# Mutating an antibody Fv against a YHS domain-containing protein

The target was a YHS domain-containing protein from Burkholderiaceae, or possibly one domain of it: MARNQRDTPPLKDGEYWATCKERSPMAAILNGHGAVFPQSRMTVRDGWAYFMRDGKEVWRCNARYAAFNFTIQDA

The starting binder was an antibody Fv: VH: EVQLVESGGGVVQPGGSLRLSCAVSGFSVSSYQMHWVRQAPGKGLDWVSLIHRSGSIIYYADSVKGRFTISRDSSKNSLYLQMNSLRTEDTALYYCAKVLNDGRRTGGIILDIWGQGTMVTVSS VL: DIQMTQSPSSLSASVGDRVTITCRASQSINNNLNWYQQKPGKAPKLLIYVIDELASGVPSRFSGSGSGTDFTLTISSLQPEDFATYYCQQRGEFSVTFGPGTKVDIK

Predicted structure:
Amino acid sequence: MARNQRDTPPLKDGEYWATCKERSPMAAILNGHGAVFPQSRMTVRDGWAYFMRDGKEVWRCNARYAAFNFTIQDA
Amino acid sequence: EVQLVESGGGVVQPGGSLRLSCAVSGFSVSSYQMHWVRQAPGKGLDWVSLIHRSGSIIYYADSVKGRFTISRDSSKNSLYLQMNSLRTEDTALYYCAKVLNDGRRTGGIILDIWGQGTMVTVSS
Amino acid sequence: DIQMTQSPSSLSASVGDRVTITCRASQSINNNLNWYQQKPGKAPKLLIYVIDELASGVPSRFSGSGSGTDFTLTISSLQPEDFATYYCQQRGEFSVTFGPGTKVDIK
């Protein structure tokens, strides 16, 4: 169960899969996560999360936001 | 300077129509997702409608669906709400608001800039 | 859709008091819960977004917390300029929902 954003442990630098919590592409677009939907690779480096598709960055955000708002698995 | 200014409110009988405008300064109306939110006198905030920055994705609260139409005009840098078949329960101060568009740091529907509102009164 | 409640509906407090306002969602959705402050006769102002991030210019006496269905706004030491109504806000899949508001008056 997720706690608030400040209580979420920071993601270590590394490689992950990030899956959107939205159930449709339209919900993801409205929530600003459309480029990631339904999932992407995610590189965490120095407090930033870089969302990657086909080796190119499609989105980025603060790593705390990513940990809190996406379903994260080790790559 | 970022500013939103609503206009077009007034007094109208049930069944009537009004068109609200939101004049946008400091950014392009087409660069951000825009919302209408209303507040009946002495009551809370009640979401009305959104238009995504693409212009093609639009949603309405169930209470206004089929009666209200959100639109925008980039050449006039304005957001609009066409209100038809007005009811007494539509009486409210109508705000336009902008979603925070920090695509590098956060997502979500976060309404960071609001106008001062325009009053719509629907009464017999 | 998501129904939101807030507790208390109103309160009176003295300057310097710690004030706690609760927002509850009818189901657990996501963590994009936002708080707005509205002073009498003024437009709402973004206060806190994504549960605990302070909006620009918001004093550090404001804080947010919570998860799942229960969320809290705290004012650690109430100031005269903090009397206002506070609204929480979430979204449904294609809609936006505000809580009913909590009015904070100075005792």

Residues are numbered sequentially along each chain, with the binder's marked heavy or light. All structures and binding effects were predictions from modelled interfaces, not measurements.

The site included the target's helical residues Met26, Ala27, Ile29, Leu30 and Asn31, and its aromatics Trp48, Trp59, Tyr65 and Phe68. Initially, CDR-H2 and CDR-L3 met the helical patch, CDR-H3 reached Trp48, Trp59 and Tyr65, and CDR-L1 and CDR-L2 lay against Phe68. Each design was built from the running best and compared with it, and only improvements were carried forward.

## Design 1: heavy R104Q, light N32I

The predicted consequence of heavy R104Q and light N32I for complex formation was a large gain. Heavy Gln104 packed against target Cys61, which arginine had only grazed. Light Ile32 replaced a hydrogen bond to target Asn31 with packing, and heavy Ile109 gained packing and a backbone hydrogen bond with target Leu30. Neither mutation could take sole credit, and both entered the running best.

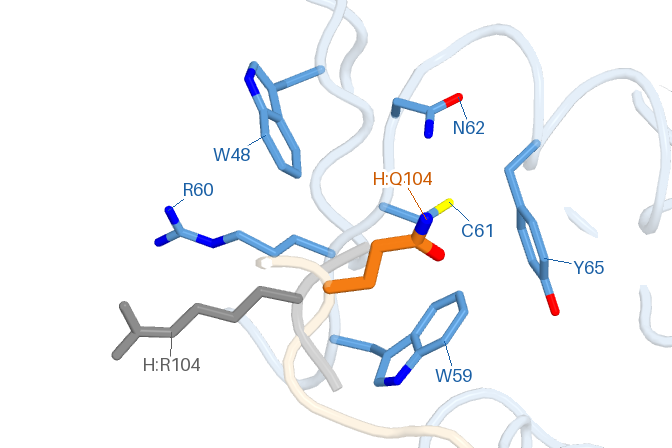
Heavy R104Q near target Arg60 and Cys61, with the old side chain gray, the new one orange and target residues blue. Throughout, dashed lines are the polar contacts of just the one model drawn; some don't hold up in repeat predictions, and the text doesn't count them.

## Design 2: heavy Q104R, light N30F

The expected effect of heavy Q104R and light N30F on affinity was strongly detrimental. Heavy Arg104 left target Cys61 for Trp48 and Arg60, while light Phe30 pressed against target Lys21, Glu22 and Asn31. Covering such polar residues with a nonpolar ring may have been costly.

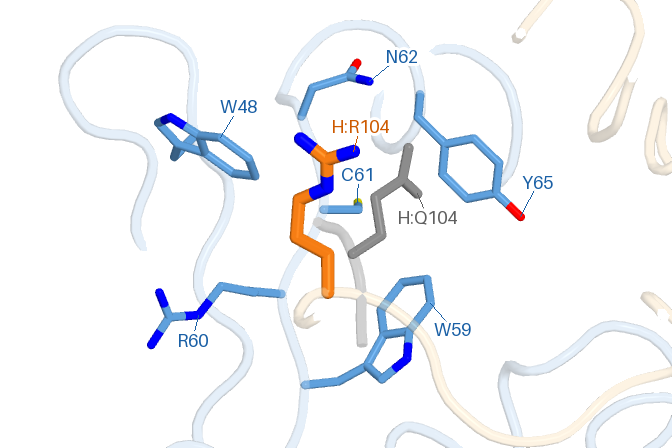
Heavy Q104R near target Trp48, Arg60 and Cys61.

## Design 3: light I32Y, light E93L

The binder was changed by light I32Y and E93L, and severe impairment of predicted binding followed. The complex could not be modelled reliably. Tyrosine may have been too large where light Ile32 had met target Asn31.

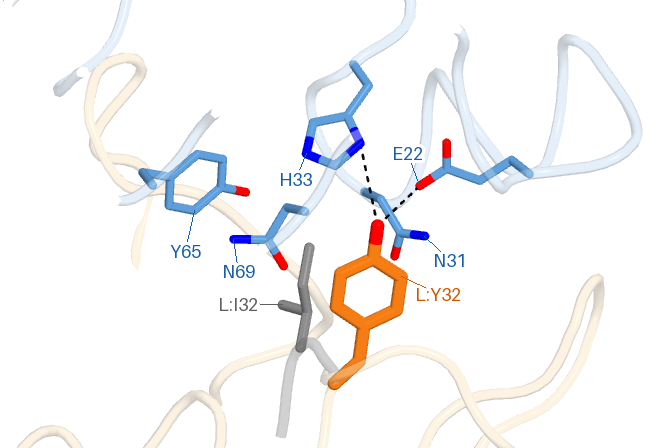
Light I32Y near target Asn31, His33 and Tyr65.

## Design 4: heavy R105M, light R91G

Modelled with the target, the heavy R105M, light R91G variant seemed a weaker binder. Light Arg91 had packed against target Ala27, Leu30 and Asn31, hydrogen-bonding to the last, whereas glycine only brushed Asn31. The binder shifted, and new packing between heavy Met105 and target Trp48 apparently did not compensate.

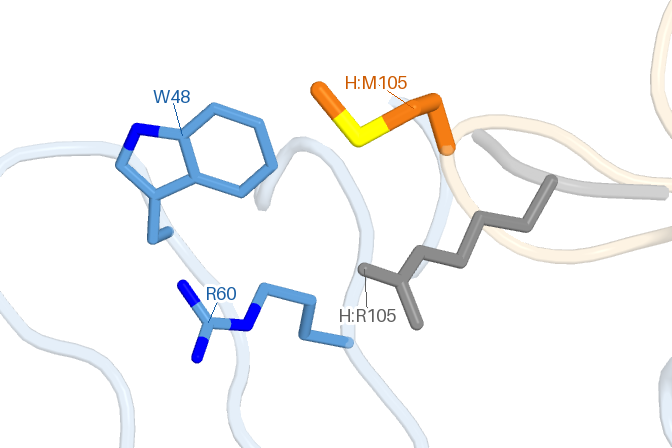
Heavy R105M near target Trp48 and Arg60, with the old binder overlaid on the new pose.

## Design 5: heavy I57Y, light R91Y

Heavy I57Y with light R91Y brought a large predicted loss in complex formation. Heavy Ile57 had rested on target Ile29, and light Arg91 on the same helical patch. Without a trustworthy model, the tyrosines' contacts remained unknown.

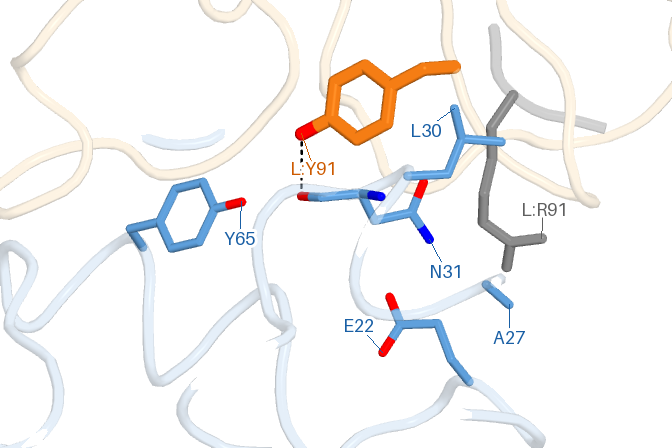
Light R91Y near target Ala27, Leu30 and Asn31.

## Design 6: heavy Q33M, heavy R105H

For computed affinity, heavy Q33M with R105H was highly detrimental. Heavy position 33 still hardly reached target Ile29, while heavy His105 traded faint contacts for packing against target Tyr65. These contacts did not explain the decline.

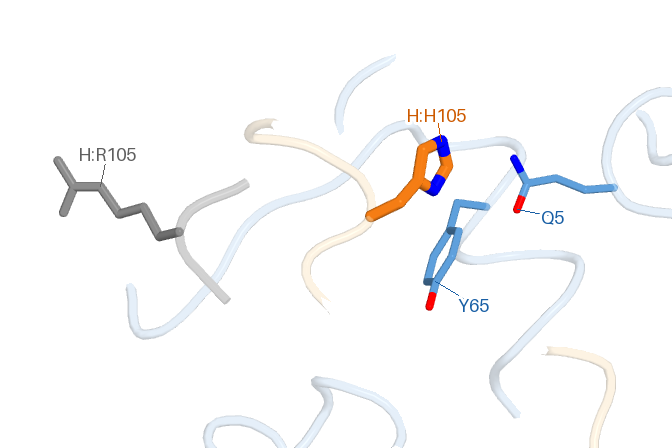
Heavy R105H near target Gln5 and Tyr65, with the old binder overlaid on the new pose.

## Design 7: heavy G108Y, light I32W

After heavy G108Y and light I32W, predicted binding was greatly impaired. No dependable arrangement emerged. Both original residues had been close to target Asn31, so two large rings may have crowded that spot.

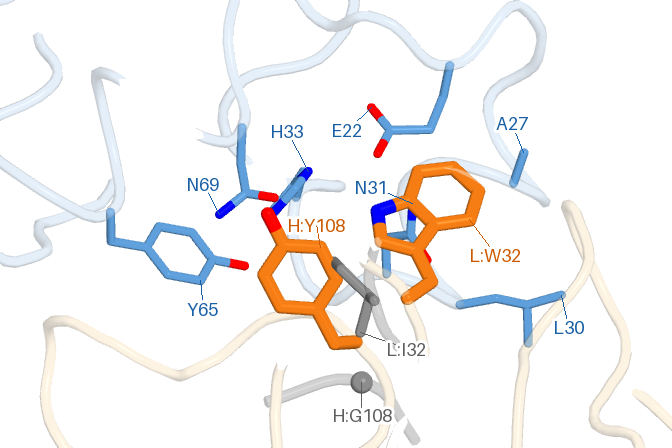
Heavy G108Y and light I32W, overlaid on the earlier pose, near target Leu30, Asn31 and Tyr65.

## Design 8: heavy N101D, heavy T106S

The heavy N101D, T106S variant appeared a far weaker binder in the model, and its placement was uncertain. Heavy Asn101 had made no consistent contact, and heavy Thr106 had only skimmed target Gly32 and Trp59, so a change in loop shape was one possible cause.

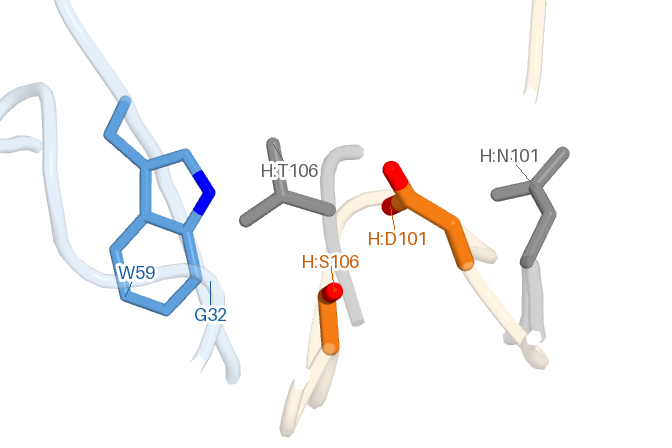
Heavy T106S and N101D with target Gly32 and Trp59.

## Design 9: heavy R105Q, light I29D, light E93D

The computed consequence of heavy R105Q with light I29D and E93D was a gain in binding. None of these positions made much contact before or after, suggesting an indirect effect. Nearby, heavy Gln104 and light Asn31 gained hydrogen bonds to the backbone of target Asn62 and Phe68, respectively, and light Ile32 reached target Tyr65. All three mutations joined the running best.

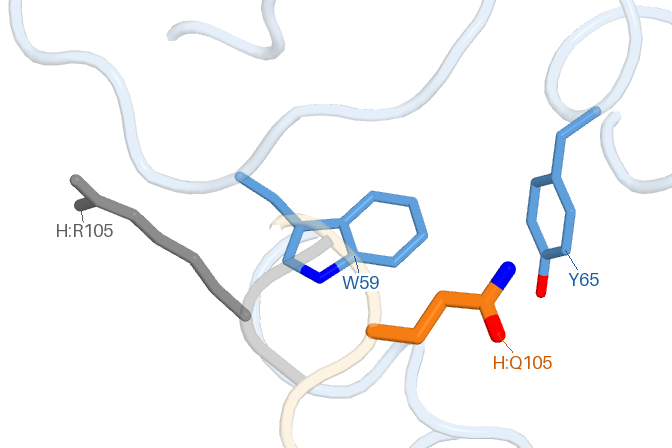
Heavy R105Q near target Trp59 and Tyr65, with the old binder overlaid on the new pose.

## Design 10: heavy T106V, light N30E

The expected effect of heavy T106V and light N30E on affinity was beneficial. Valine, shaped like threonine but nonpolar, packed against target Tyr65. Light Glu30 kept the hydrogen bond to target Asn31, and its backbone, like that of light Ser28, now bonded to target Arg3. These gains perhaps outweighed repulsion from nearby target Glu22. This became the running best.

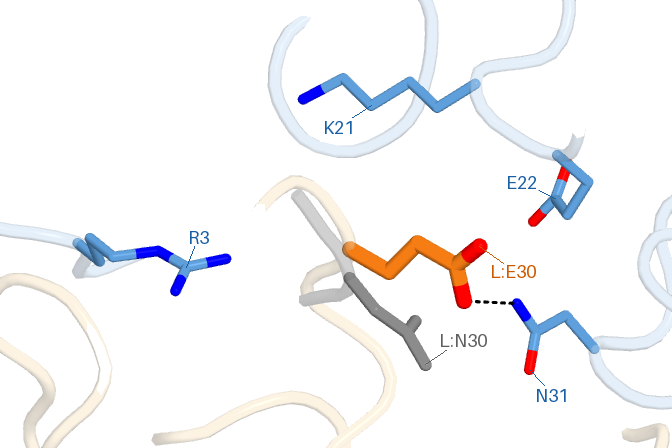
Light N30E near target Arg3, Glu22 and Asn31.

## Design 11: heavy Y59H, light E30K

The binder received heavy Y59H and light E30K, and modelled binding was sharply impaired. Although lysine might have complemented target Glu22, it found no lasting partner, and the bonds to target Arg3 and Asn31 disappeared. Heavy His59 lost tyrosine's packing against target Met26, the binder shifted, and heavy Ile109 released target Leu30.

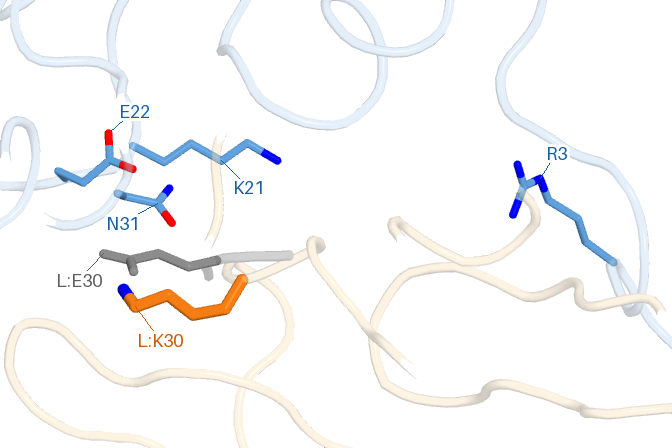
Light E30K near target Arg3, Glu22 and Asn31.

## Design 12: light S28G, light V96Y

Modelled in complex, the light S28G, V96Y variant seemed a much weaker binder. The backbone bonds from light positions 28 and 30 to target Arg3 vanished, possibly because glycine loosened the loop. Light Tyr96, like valine, merely grazed target Leu30, and heavy Ile109 lost its backbone bond there.

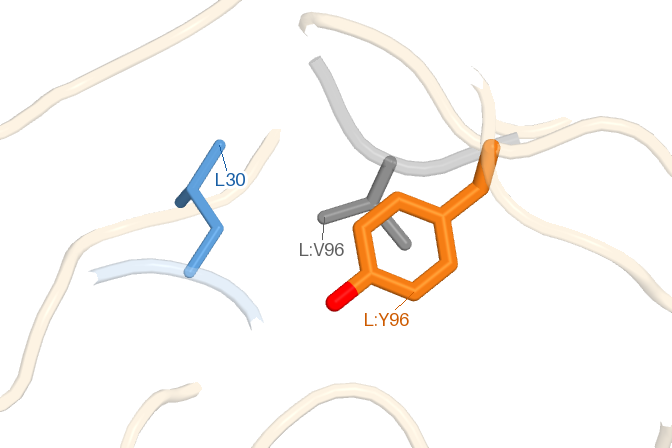
Light V96Y near target Leu30.

## Design 13: heavy Q105Y, heavy V106S

For complex formation, heavy Q105Y with V106S meant a large predicted loss. Heavy Tyr105 bonded to target Gln5 and packed against target Tyr65, while heavy Ser106 left that ring for target Trp59. Light Ser28 lost its bond to target Arg3. New contacts alone were therefore a poor guide.

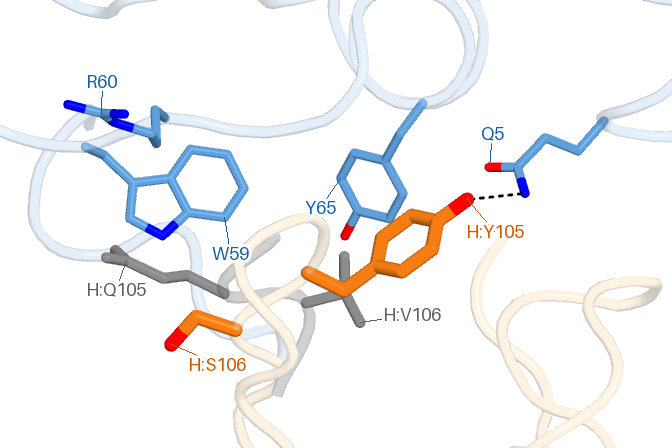
Heavy Q105Y and V106S near target Gln5, Trp59 and Tyr65.

## Design 14: heavy I57F, heavy V106I

Essentially no effect on affinity was expected from heavy I57F with V106I, and the running best stood. Heavy Phe57 preserved the packing against target Ile29. Heavy Ile106 left target Tyr65 and only brushed Trp59, suggesting that valine's contact was dispensable or its loss was offset.

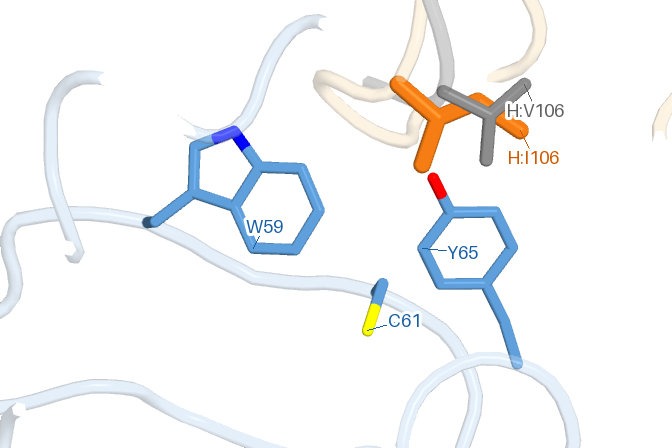
Heavy V106I near target Trp59 and Tyr65.

## Design 15: heavy Q105M, light V50F

Heavy Q105M and light V50F were introduced, and marked impairment of computed binding followed. No convincing complex was obtained. Light Val50 had sat against target Tyr65 and Phe68, where another ring may not have fitted.

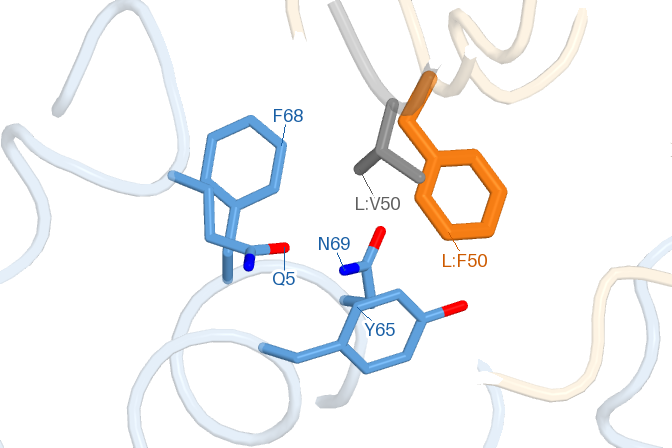
Light V50F near target Tyr65 and Phe68.

## Design 16: light S28Y, light N31M

As modelled, the light S28Y, N31M variant looked a far weaker binder. Light Ser28 and Asn31 had both bonded to target Arg3, and the asparagine had also held target Phe68 through packing and a hydrogen bond. Neither replacement kept a stable contact, plausibly in part because methionine lacks asparagine's amide.

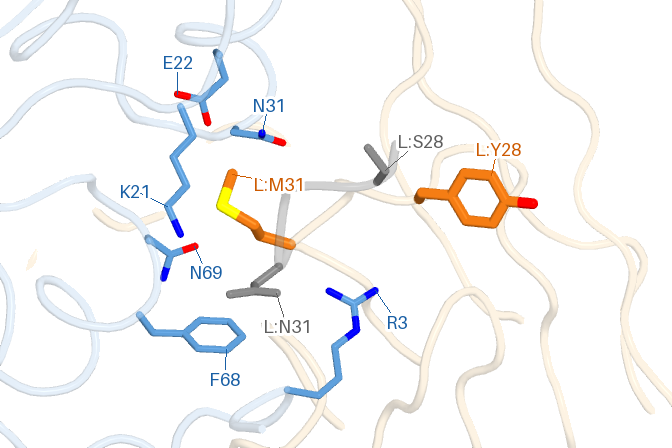
Light N31M and S28Y near target Arg3 and Phe68.

## Design 17: light D93P, light F94P

The predicted consequence of light D93P and F94P was a large loss of binding. Light Phe94 had packed against target Met26, but neither proline engaged the target steadily. Backbone bonds to target Arg3 also disappeared, so proline's rigidity may have had effects beyond its own loop.

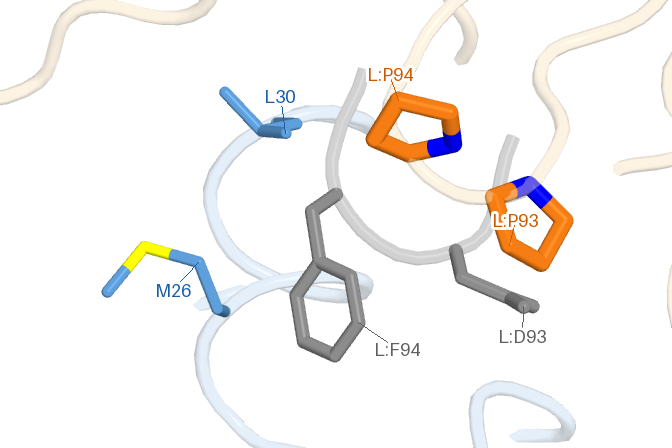
Light F94P and D93P near target Met26 and Leu30.

## Design 18: heavy G107D, light V50L, light S95K

The expected effect on affinity of heavy G107D with light V50L and S95K was strongly detrimental. The binder could not be placed with confidence. Added charges near the helical patch, or extra bulk against target Tyr65 and Phe68, might have been responsible.

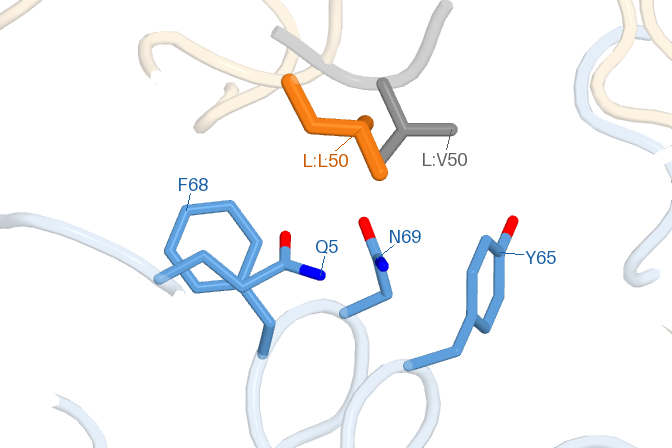
Light V50L near target Tyr65 and Phe68.

## The final design and what the target wanted

Design 10 was the overall best, with predicted binding far better than at the start. It carried heavy R104Q, R105Q and T106V, and light I29D, N30E, N32I and E93D.

Its sequence was: VH: EVQLVESGGGVVQPGGSLRLSCAVSGFSVSSYQMHWVRQAPGKGLDWVSLIHRSGSIIYYADSVKGRFTISRDSSKNSLYLQMNSLRTEDTALYYCAKVLNDGQQVGGIILDIWGQGTMVTVSS VL: DIQMTQSPSSLSASVGDRVTITCRASQSDENILNWYQQKPGKAPKLLIYVIDELASGVPSRFSGSGSGTDFTLTISSLQPEDFATYYCQQRGDFSVTFGPGTKVDIK

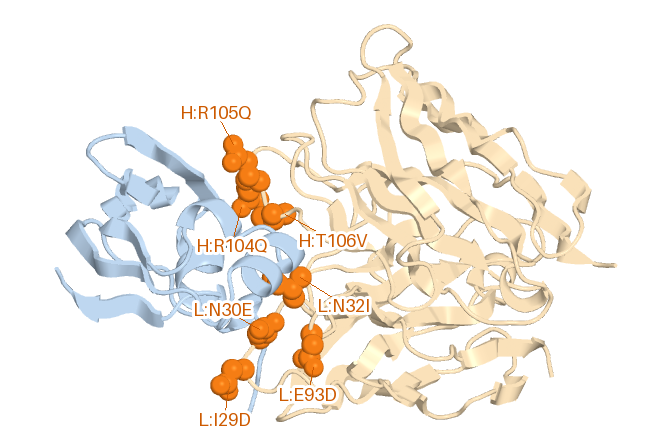
The final complex, with the target pale blue, the binder pale orange and side chains that differ from the start as orange spheres.

Because mutations always came in groups, preferences at single positions remained inferences. On the target's helical patch, the predictions favored hydrophobic or aromatic packing from heavy Ile57 (or phenylalanine), heavy Tyr59 and light Phe94, alongside the long side chain of light Arg91. They also favored keeping the backbone bond between heavy Ile109 and target Leu30.

Around target Tyr65 and Phe68, they favored branched aliphatic side chains: light Ile32, Val50 and Ile51, and valine or isoleucine at heavy 106, preceded by neutral glutamines at 104 and 105. Target Arg3 was best served by polar light Ser28, Glu30 and Asn31. Light Asp52 formed a salt bridge with target Arg6, and the light framework residues Gly64, Gly66, Gly68 and Phe71 also held the target's amino terminus.

The predictions disfavored designs with aromatic rings at light 32 or heavy 108, larger side chains at light 50, serine at heavy 106, prolines at light 93 and 94, a replacement for light Arg91, or broken hydrogen bonds to target Arg3.